Changes to an antibody Fv against a viral DUF5824 domain-containing protein

Target, the DUF5824 domain-containing protein: MAVRRKPLSAKTLATLRAKAKKSKLFNLADLKASFRRGQGAFLSAGSRPRIPMNAWAMARVNKLIKRGRSGTFDKDIIRRASKRKRK

Starting Fv, with heavy (HC) and light (LC) chains each numbered sequentially: VH: EVQLQQSGPGLVKPSQTLSLTCAISGDSGDDGYIAWNWIRQSPSRGLEWLGRTDFSDFRFNDYAVSVKSRITINPDTSKNQFSLQLNSVTPEDTAVYYCARVYHDPTNPSSSDALDVWGQGTMVTVSS VL: QAVVTQPASVSGSPGQSITISCTGTSSDIGNFKYVSWYQQHPGKAPKLIIYEVSKRPSGISYRFSGSKSGNTASLTISGLQAEDEANYYCSSFAGDQSFGGGTKVTVL

Every structure and outcome here was computed, and none was measured.

1. The first design had leucine in place of HC Tyr33, asparagine in place of HC Ser56, leucine in place of HC Phe58 and glutamate in place of HC Asp105. On the target, the tyrosine had touched Ile51, the serine had grazed Ala55, the phenylalanine had covered Lys11, Thr12, Asn54, Ala55 and Met58, and the aspartate had paired with Lys63. As I read the prediction, this was a large loss for binding. No reliable complex emerged, so the cause stayed unresolved.

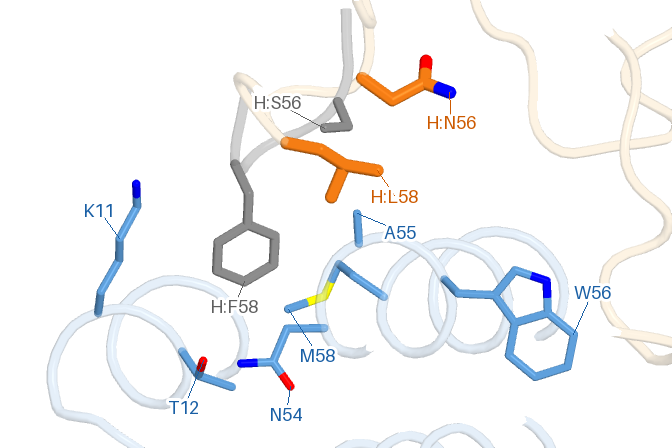
Leucine at HC 58 and asparagine at HC 56, overlaid on the earlier pose, with old side chains gray, new ones orange and target residues including Lys11, Ala55 and Met58 blue. Dashes in these pictures mark polar contacts in a single prediction; only those that persist from model to model count as bonds in the text.

2. Next came tyrosine in place of HC Arg52, leucine in place of HC Phe58, glutamate in place of HC Pro106 and phenylalanine in place of LC Tyr34. The old residues had respectively brushed target Arg50, covered the Ala55 patch, rested against Ala59, Arg60 and Lys63, and skimmed Arg48. Introduced into the incumbent, these changes sharply reduced predicted binding. The new tyrosine hydrogen-bonded to target Arg50 and the glutamate paired with Lys63, but the leucine missed Thr12 and Ala55, and HC Asp62 lost its salt bridge. Those losses may have outweighed the gains.

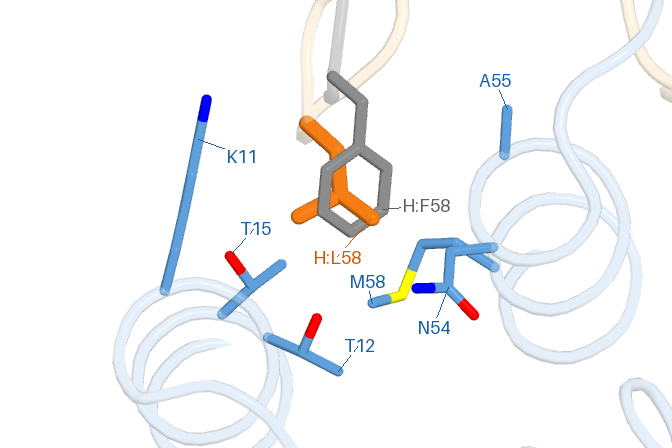
Leucine in place of HC Phe58, with target Lys11, Thr12, Asn54, Ala55 and Met58.

3. This design put glutamine in place of HC Arg52, arginine in place of HC Asp57, histidine in place of HC Tyr103 and tyrosine in place of LC Phe93. The aspartate had touched target Thr15 and paired with Lys19, and the phenylalanine had leaned on Arg50; the others had made only glancing contacts. The modelled binder was likely looser than the incumbent. HC Arg57 made a backbone hydrogen bond to target Lys11, and LC Tyr93 shifted to target Arg48 and Pro49. Positive charge near the target's lysines was one plausible cost.

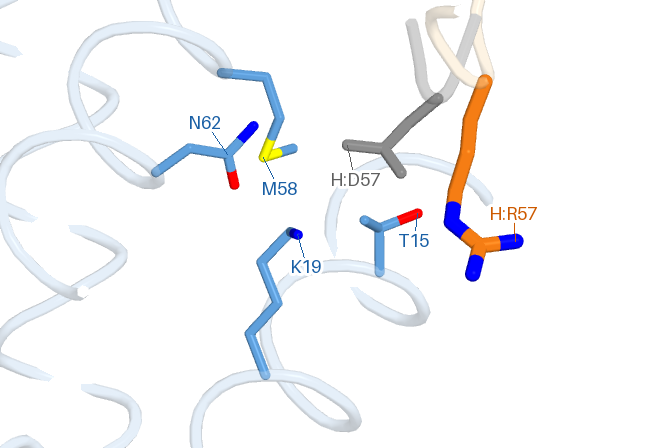
Arginine in place of HC Asp57, with target Thr15 and Lys19.

4. Serine went in place of HC Asp105, the partner of target Lys63, and alanine in place of LC Asp96, which had grazed target Arg50. The predicted consequence was weakened binding. The serine's backbone bonded to target Trp56, but the salt bridge was gone. Removing acids probably suited this basic surface poorly.

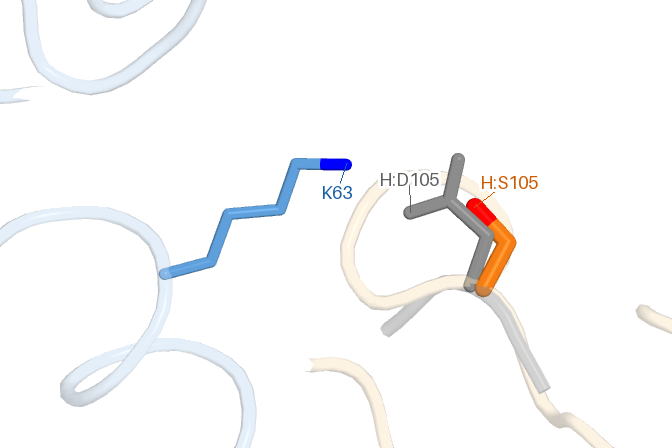
Serine in place of HC Asp105, with target Lys63.

5. The sole change was aspartate in place of HC Pro106, which had rested against target Ala59, Arg60 and Lys63. The way I saw it, this was a large predicted loss for binding. The complex could not be modelled confidently. Even beside basic residues, charge apparently could not replace proline's rigid, nonpolar ring.

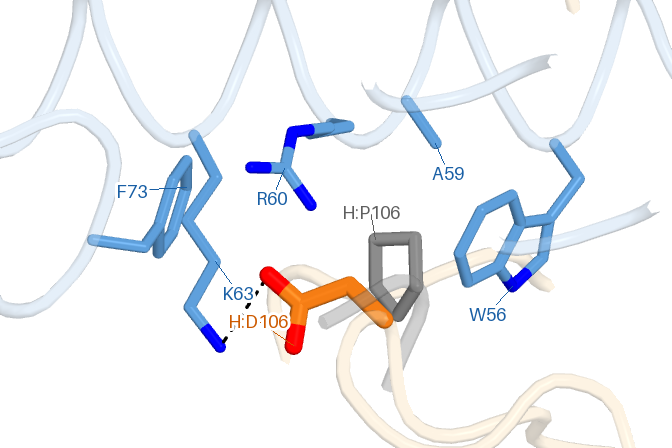
Aspartate in place of HC Pro106, with target Ala59, Arg60 and Lys63.

6. This design combined phenylalanine in place of HC Ser56, valine in place of HC Phe58, arginine in place of HC Thr107 and glutamine in place of LC Tyr34. The first two sites had adjoined target Ala55, the threonine had touched Phe73, and the tyrosine had skimmed Arg48. Added to the incumbent, the set produced a steep loss in computed binding. Without a dependable structure, I could only suspect crowding at HC 56 or lost aromatic coverage at HC 58.

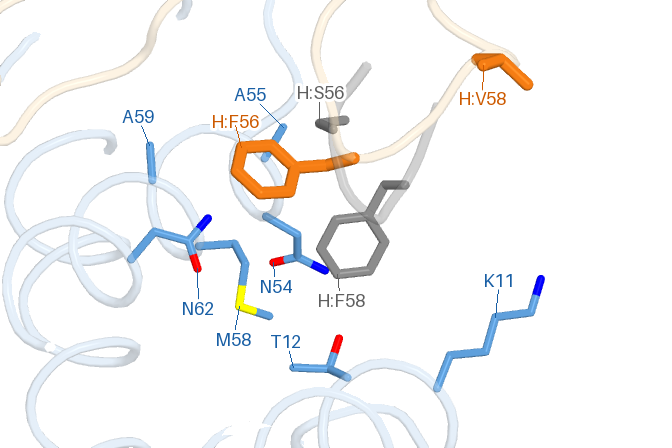
Phenylalanine at HC 56 and valine at HC 58, with target Asn54, Ala55 and Met58.

7. Aspartate was tried in place of HC Tyr33, which had lain against target Ile51. The binder was predicted to be far looser than the incumbent. No convincing pose resulted, perhaps because a carboxylate is costly to bury against a hydrocarbon side chain.

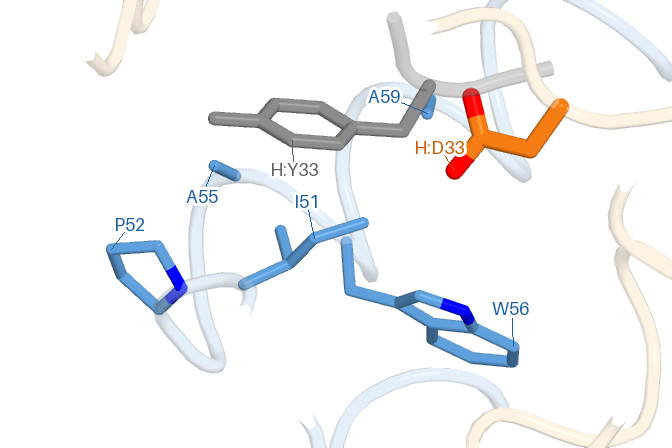
Aspartate in place of HC Tyr33, with target Ile51, Pro52 and Ala55.

8. Isoleucine went in place of HC Asp57, which had contacted target Thr15 and Lys19, and aspartate in place of LC Gly95, whose backbone had bonded to target Arg50. The computed consequence was strengthened binding, and this became the incumbent. The isoleucine gave up the salt bridge but lay against target Lys11 and Thr15, with a backbone hydrogen bond to Lys11. LC Asp95 kept the existing bond. Nonpolar contact, an acid near target Arg50, or both could have helped.

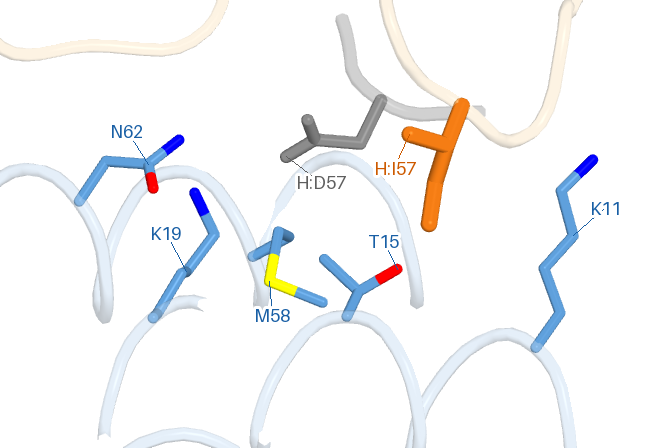
Isoleucine in place of HC Asp57, with target Lys11, Thr15 and Lys19.

9. Next were glycine in place of HC Asp105, histidine in place of LC Tyr34, glycine in place of LC Ala94 and glutamine in place of LC Asp96. The acids had paired with target Lys63 and Arg50, the tyrosine had met Arg48, and the alanine had brushed Pro49. To my eye, the prediction showed a loss for binding. HC Gly105 made a backbone bond to target Trp56, but both acids' salt bridges disappeared, which was the likeliest cost.

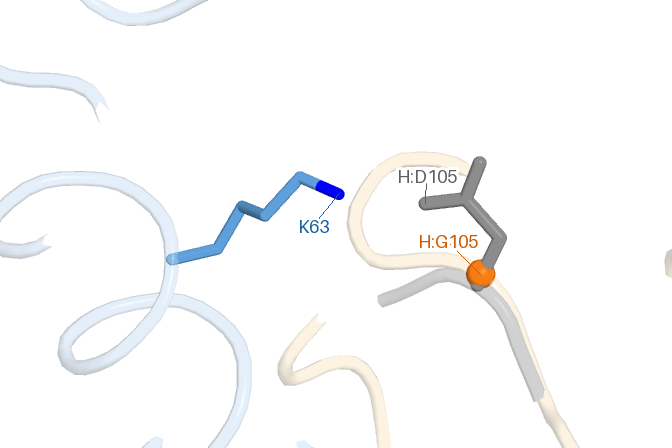
Glycine in place of HC Asp105, with target Lys63.

10. This design had alanine in place of HC Asp30, histidine in place of HC Tyr33, alanine in place of HC Pro106 and tyrosine in place of LC Asp96. The acids had paired with target Lys66 and Arg50, while the rings had covered residues including Pro52, Trp56 and Arg60. Brought into the incumbent, the changes greatly lowered expected binding. Neither salt bridge survived, HC His33 missed target Pro52, and HC Ala106 missed target Trp56 and Arg60. The losses probably added up.

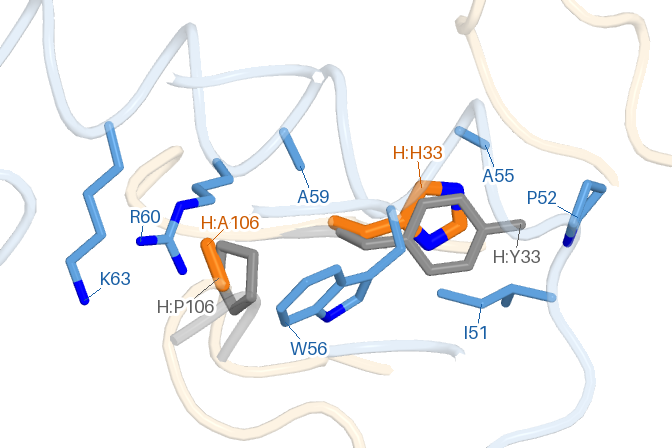
Alanine at HC 106 and histidine at HC 33, with target Ile51, Pro52, Trp56 and Arg60.

11. Glutamine went in place of HC Arg52, isoleucine in place of HC Ser56, tyrosine in place of HC Phe60 and aspartate in place of LC Tyr34. The originals had respectively held target Arg50, grazed Ala55, covered Arg50 and Pro52, and touched Arg48. The modelled binder came out much looser than the incumbent. HC Ile56 reached target Ala55, Met58 and Ala59, but HC Ile57 lost target Lys11 and packing around Arg50 thinned. The added bulk may have displaced its neighbours.

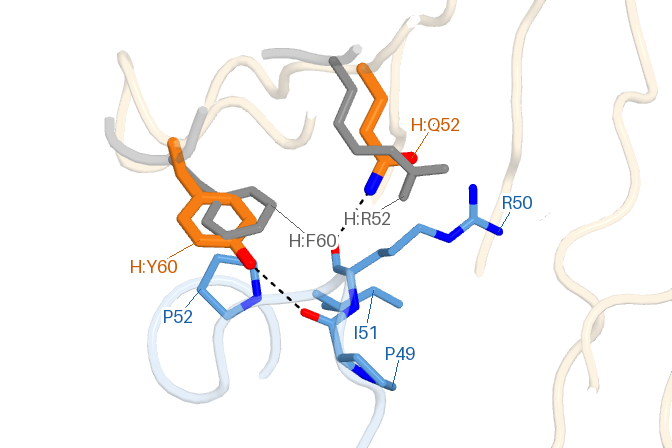
Tyrosine at HC 60 and glutamine at HC 52, with target Arg50 and Pro52.

12. Valine alone went in place of HC Ser56, which had just reached target Ala55. I read the prediction as a large loss for binding. No trustworthy complex was obtained, and I inferred that the site had little room for a branched side chain.

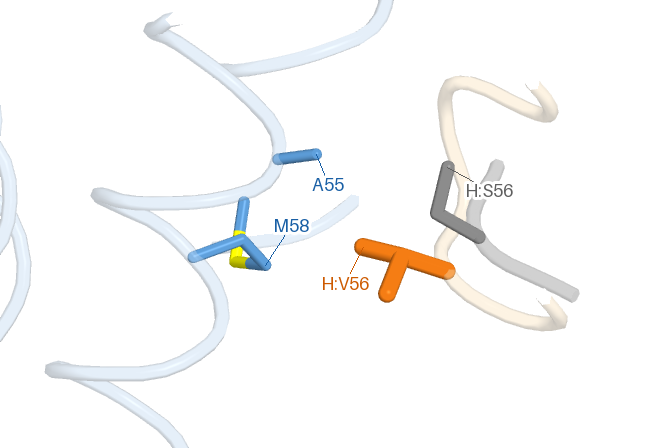
Valine in place of HC Ser56, with target Ala55 and Met58.

13. Glycine was then tried in place of HC Ser56, beside target Ala55. Placed in the incumbent, it reduced predicted binding. It made no lasting contact, and neighbouring residues lost packing against target Arg50 and Pro52. Smallness was apparently not enough; serine may also have steadied the loop.

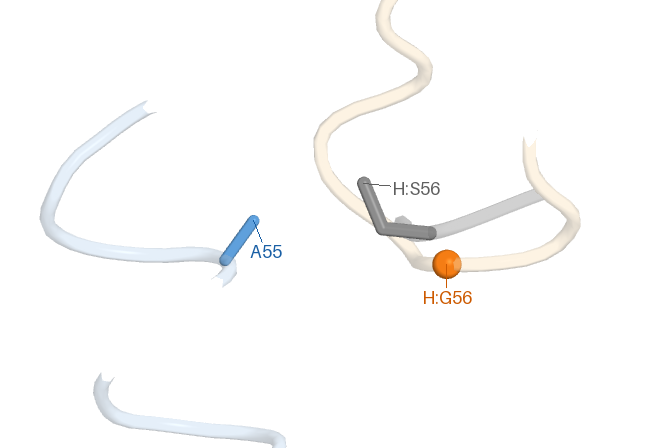
Glycine in place of HC Ser56, with target Ala55.

14. This design carried leucine in place of HC Ala35, tyrosine in place of HC Phe58, phenylalanine in place of HC Asp113 and tyrosine in place of LC Phe32. Only HC Phe58 had made substantial contact, with target Asn54, Ala55 and Met58. The binder was predicted to be tighter than the incumbent and replaced it. HC Tyr58 and LC Tyr32 hydrogen-bonded to target Thr12 and Ser47 respectively, while HC Phe113 covered target Pro49 and Ile51, the latter also brushed by HC Leu35. Added hydroxyls and nonpolar coverage both looked useful, though no change was isolated.

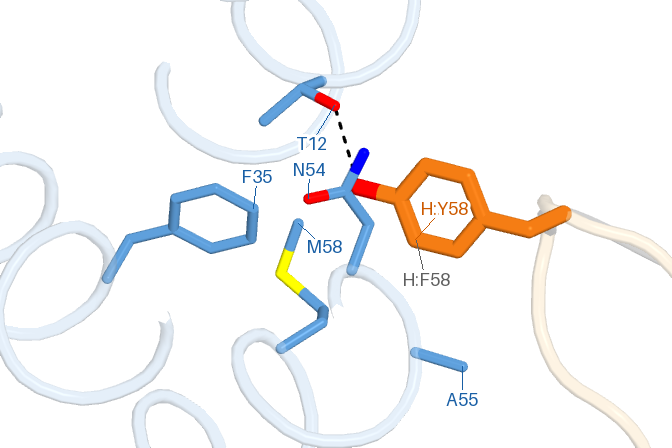
Tyrosine in place of HC Phe58, with target Thr12, Asn54 and Ala55.

15. Asparagine went in place of both HC Tyr33 and HC Asp105, tyrosine in place of HC Arg52 and threonine in place of LC Tyr34. HC Tyr33 had spanned target Ile51, Ala55, Trp56 and Ala59; the others had engaged Lys63, Arg50 and Pro49 respectively. The expected consequence was severely weakened binding. There was no reliable pose to inspect, but losing the broadly contacting HC Tyr33 ring was my main suspect.

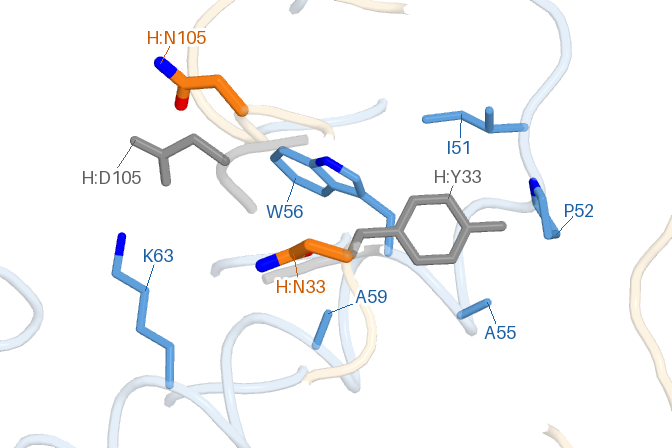
Asparagines at HC 33 and HC 105, overlaid on the earlier pose, with target Ile51, Trp56 and Lys63.

16. Isoleucine was tried in place of HC Gly29, which had skimmed target Lys66. The way I saw it, this was essentially a non-event for predicted binding, and the incumbent stayed. The isoleucine found no stable partner, suggesting a tolerant position at the interface's edge.

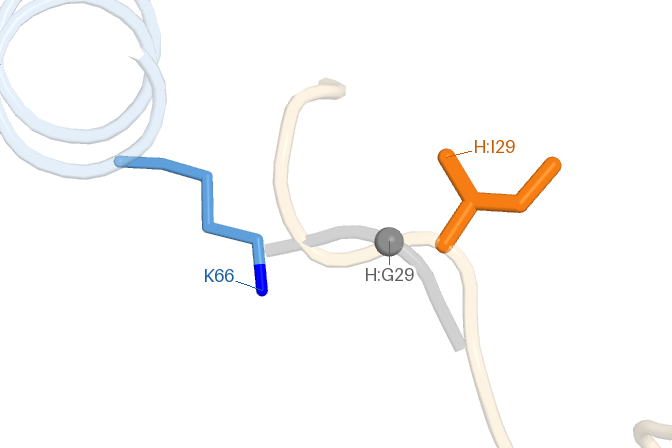
Isoleucine in place of HC Gly29, with target Lys66.

17. Isoleucine went in place of HC Arg52, which had hydrogen-bonded to the backbone of target Arg50. Introduced into the incumbent, it produced a loss in modelled binding. It only grazed that residue, and LC Tyr32 lost its bond to target Ser47. The likely problem was that a hydrocarbon side chain cannot donate a hydrogen bond.

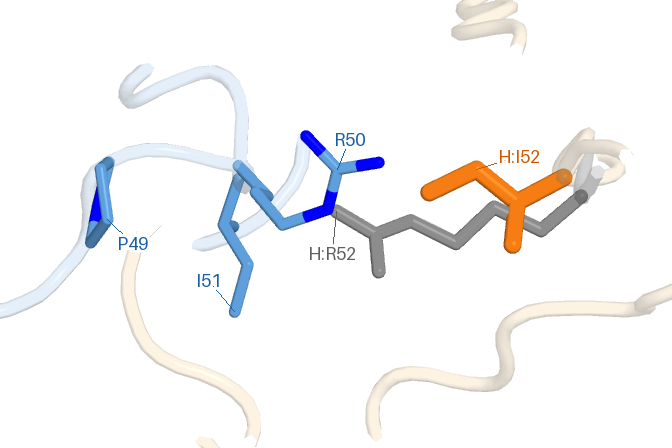
Isoleucine in place of HC Arg52, with target Pro49, Arg50 and Ile51.

18. Serine went in place of LC Tyr34, which had rested on target Pro49. The modelled binder was likely tighter than the incumbent, and the change was kept. The serine made no persistent contact, LC Tyr32 let go of target Ser47, and HC Asp62 gained packing against target Arg50. These contacts did not clearly explain the gain.

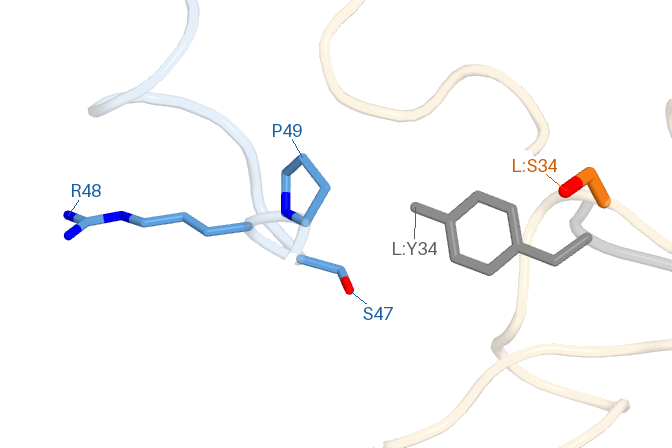
Serine in place of LC Tyr34, with target Ser47, Arg48 and Pro49.

Design 18 was the best overall, with predicted binding far better than at the start. It carried HC Leu35, Ile57, Tyr58 and Phe113, plus LC Tyr32, Ser34 and Asp95.

Final sequence: VH: EVQLQQSGPGLVKPSQTLSLTCAISGDSGDDGYILWNWIRQSPSRGLEWLGRTDFSIYRFNDYAVSVKSRITINPDTSKNQFSLQLNSVTPEDTAVYYCARVYHDPTNPSSSFALDVWGQGTMVTVSS VL: QAVVTQPASVSGSPGQSITISCTGTSSDIGNYKSVSWYQQHPGKAPKLIIYEVSKRPSGISYRFSGSKSGNTASLTISGLQAEDEANYYCSSFADDQSFGGGTKVTVL

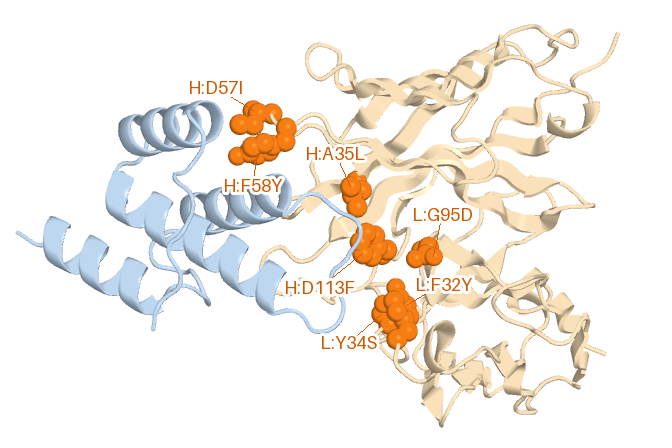
The whole final complex, with the target pale blue, the binder pale orange and side chains differing from the start as orange spheres.

The predictions favored aromatic and nonpolar coverage of the target from Pro49 to Ala59, supplied by HC Tyr33, Tyr58, Phe60, Pro106 and Phe113, with HC Ile57 against target Lys11 and Thr15. Around target Arg50, they favored a hydrogen-bond donor, HC Arg52, and acids at HC 62, LC 95 and LC 96. Much of this rested on grouped changes, as did the case for HC Asp105, whose salt bridge was absent from the final model.

Single changes gave the clearest guidance. The predictions favored serine at HC 56 over valine or glycine, and serine over tyrosine at LC 34. They argued against aspartate in place of HC Tyr33 or HC Pro106, despite the target's positive charge, and against isoleucine in place of HC Arg52.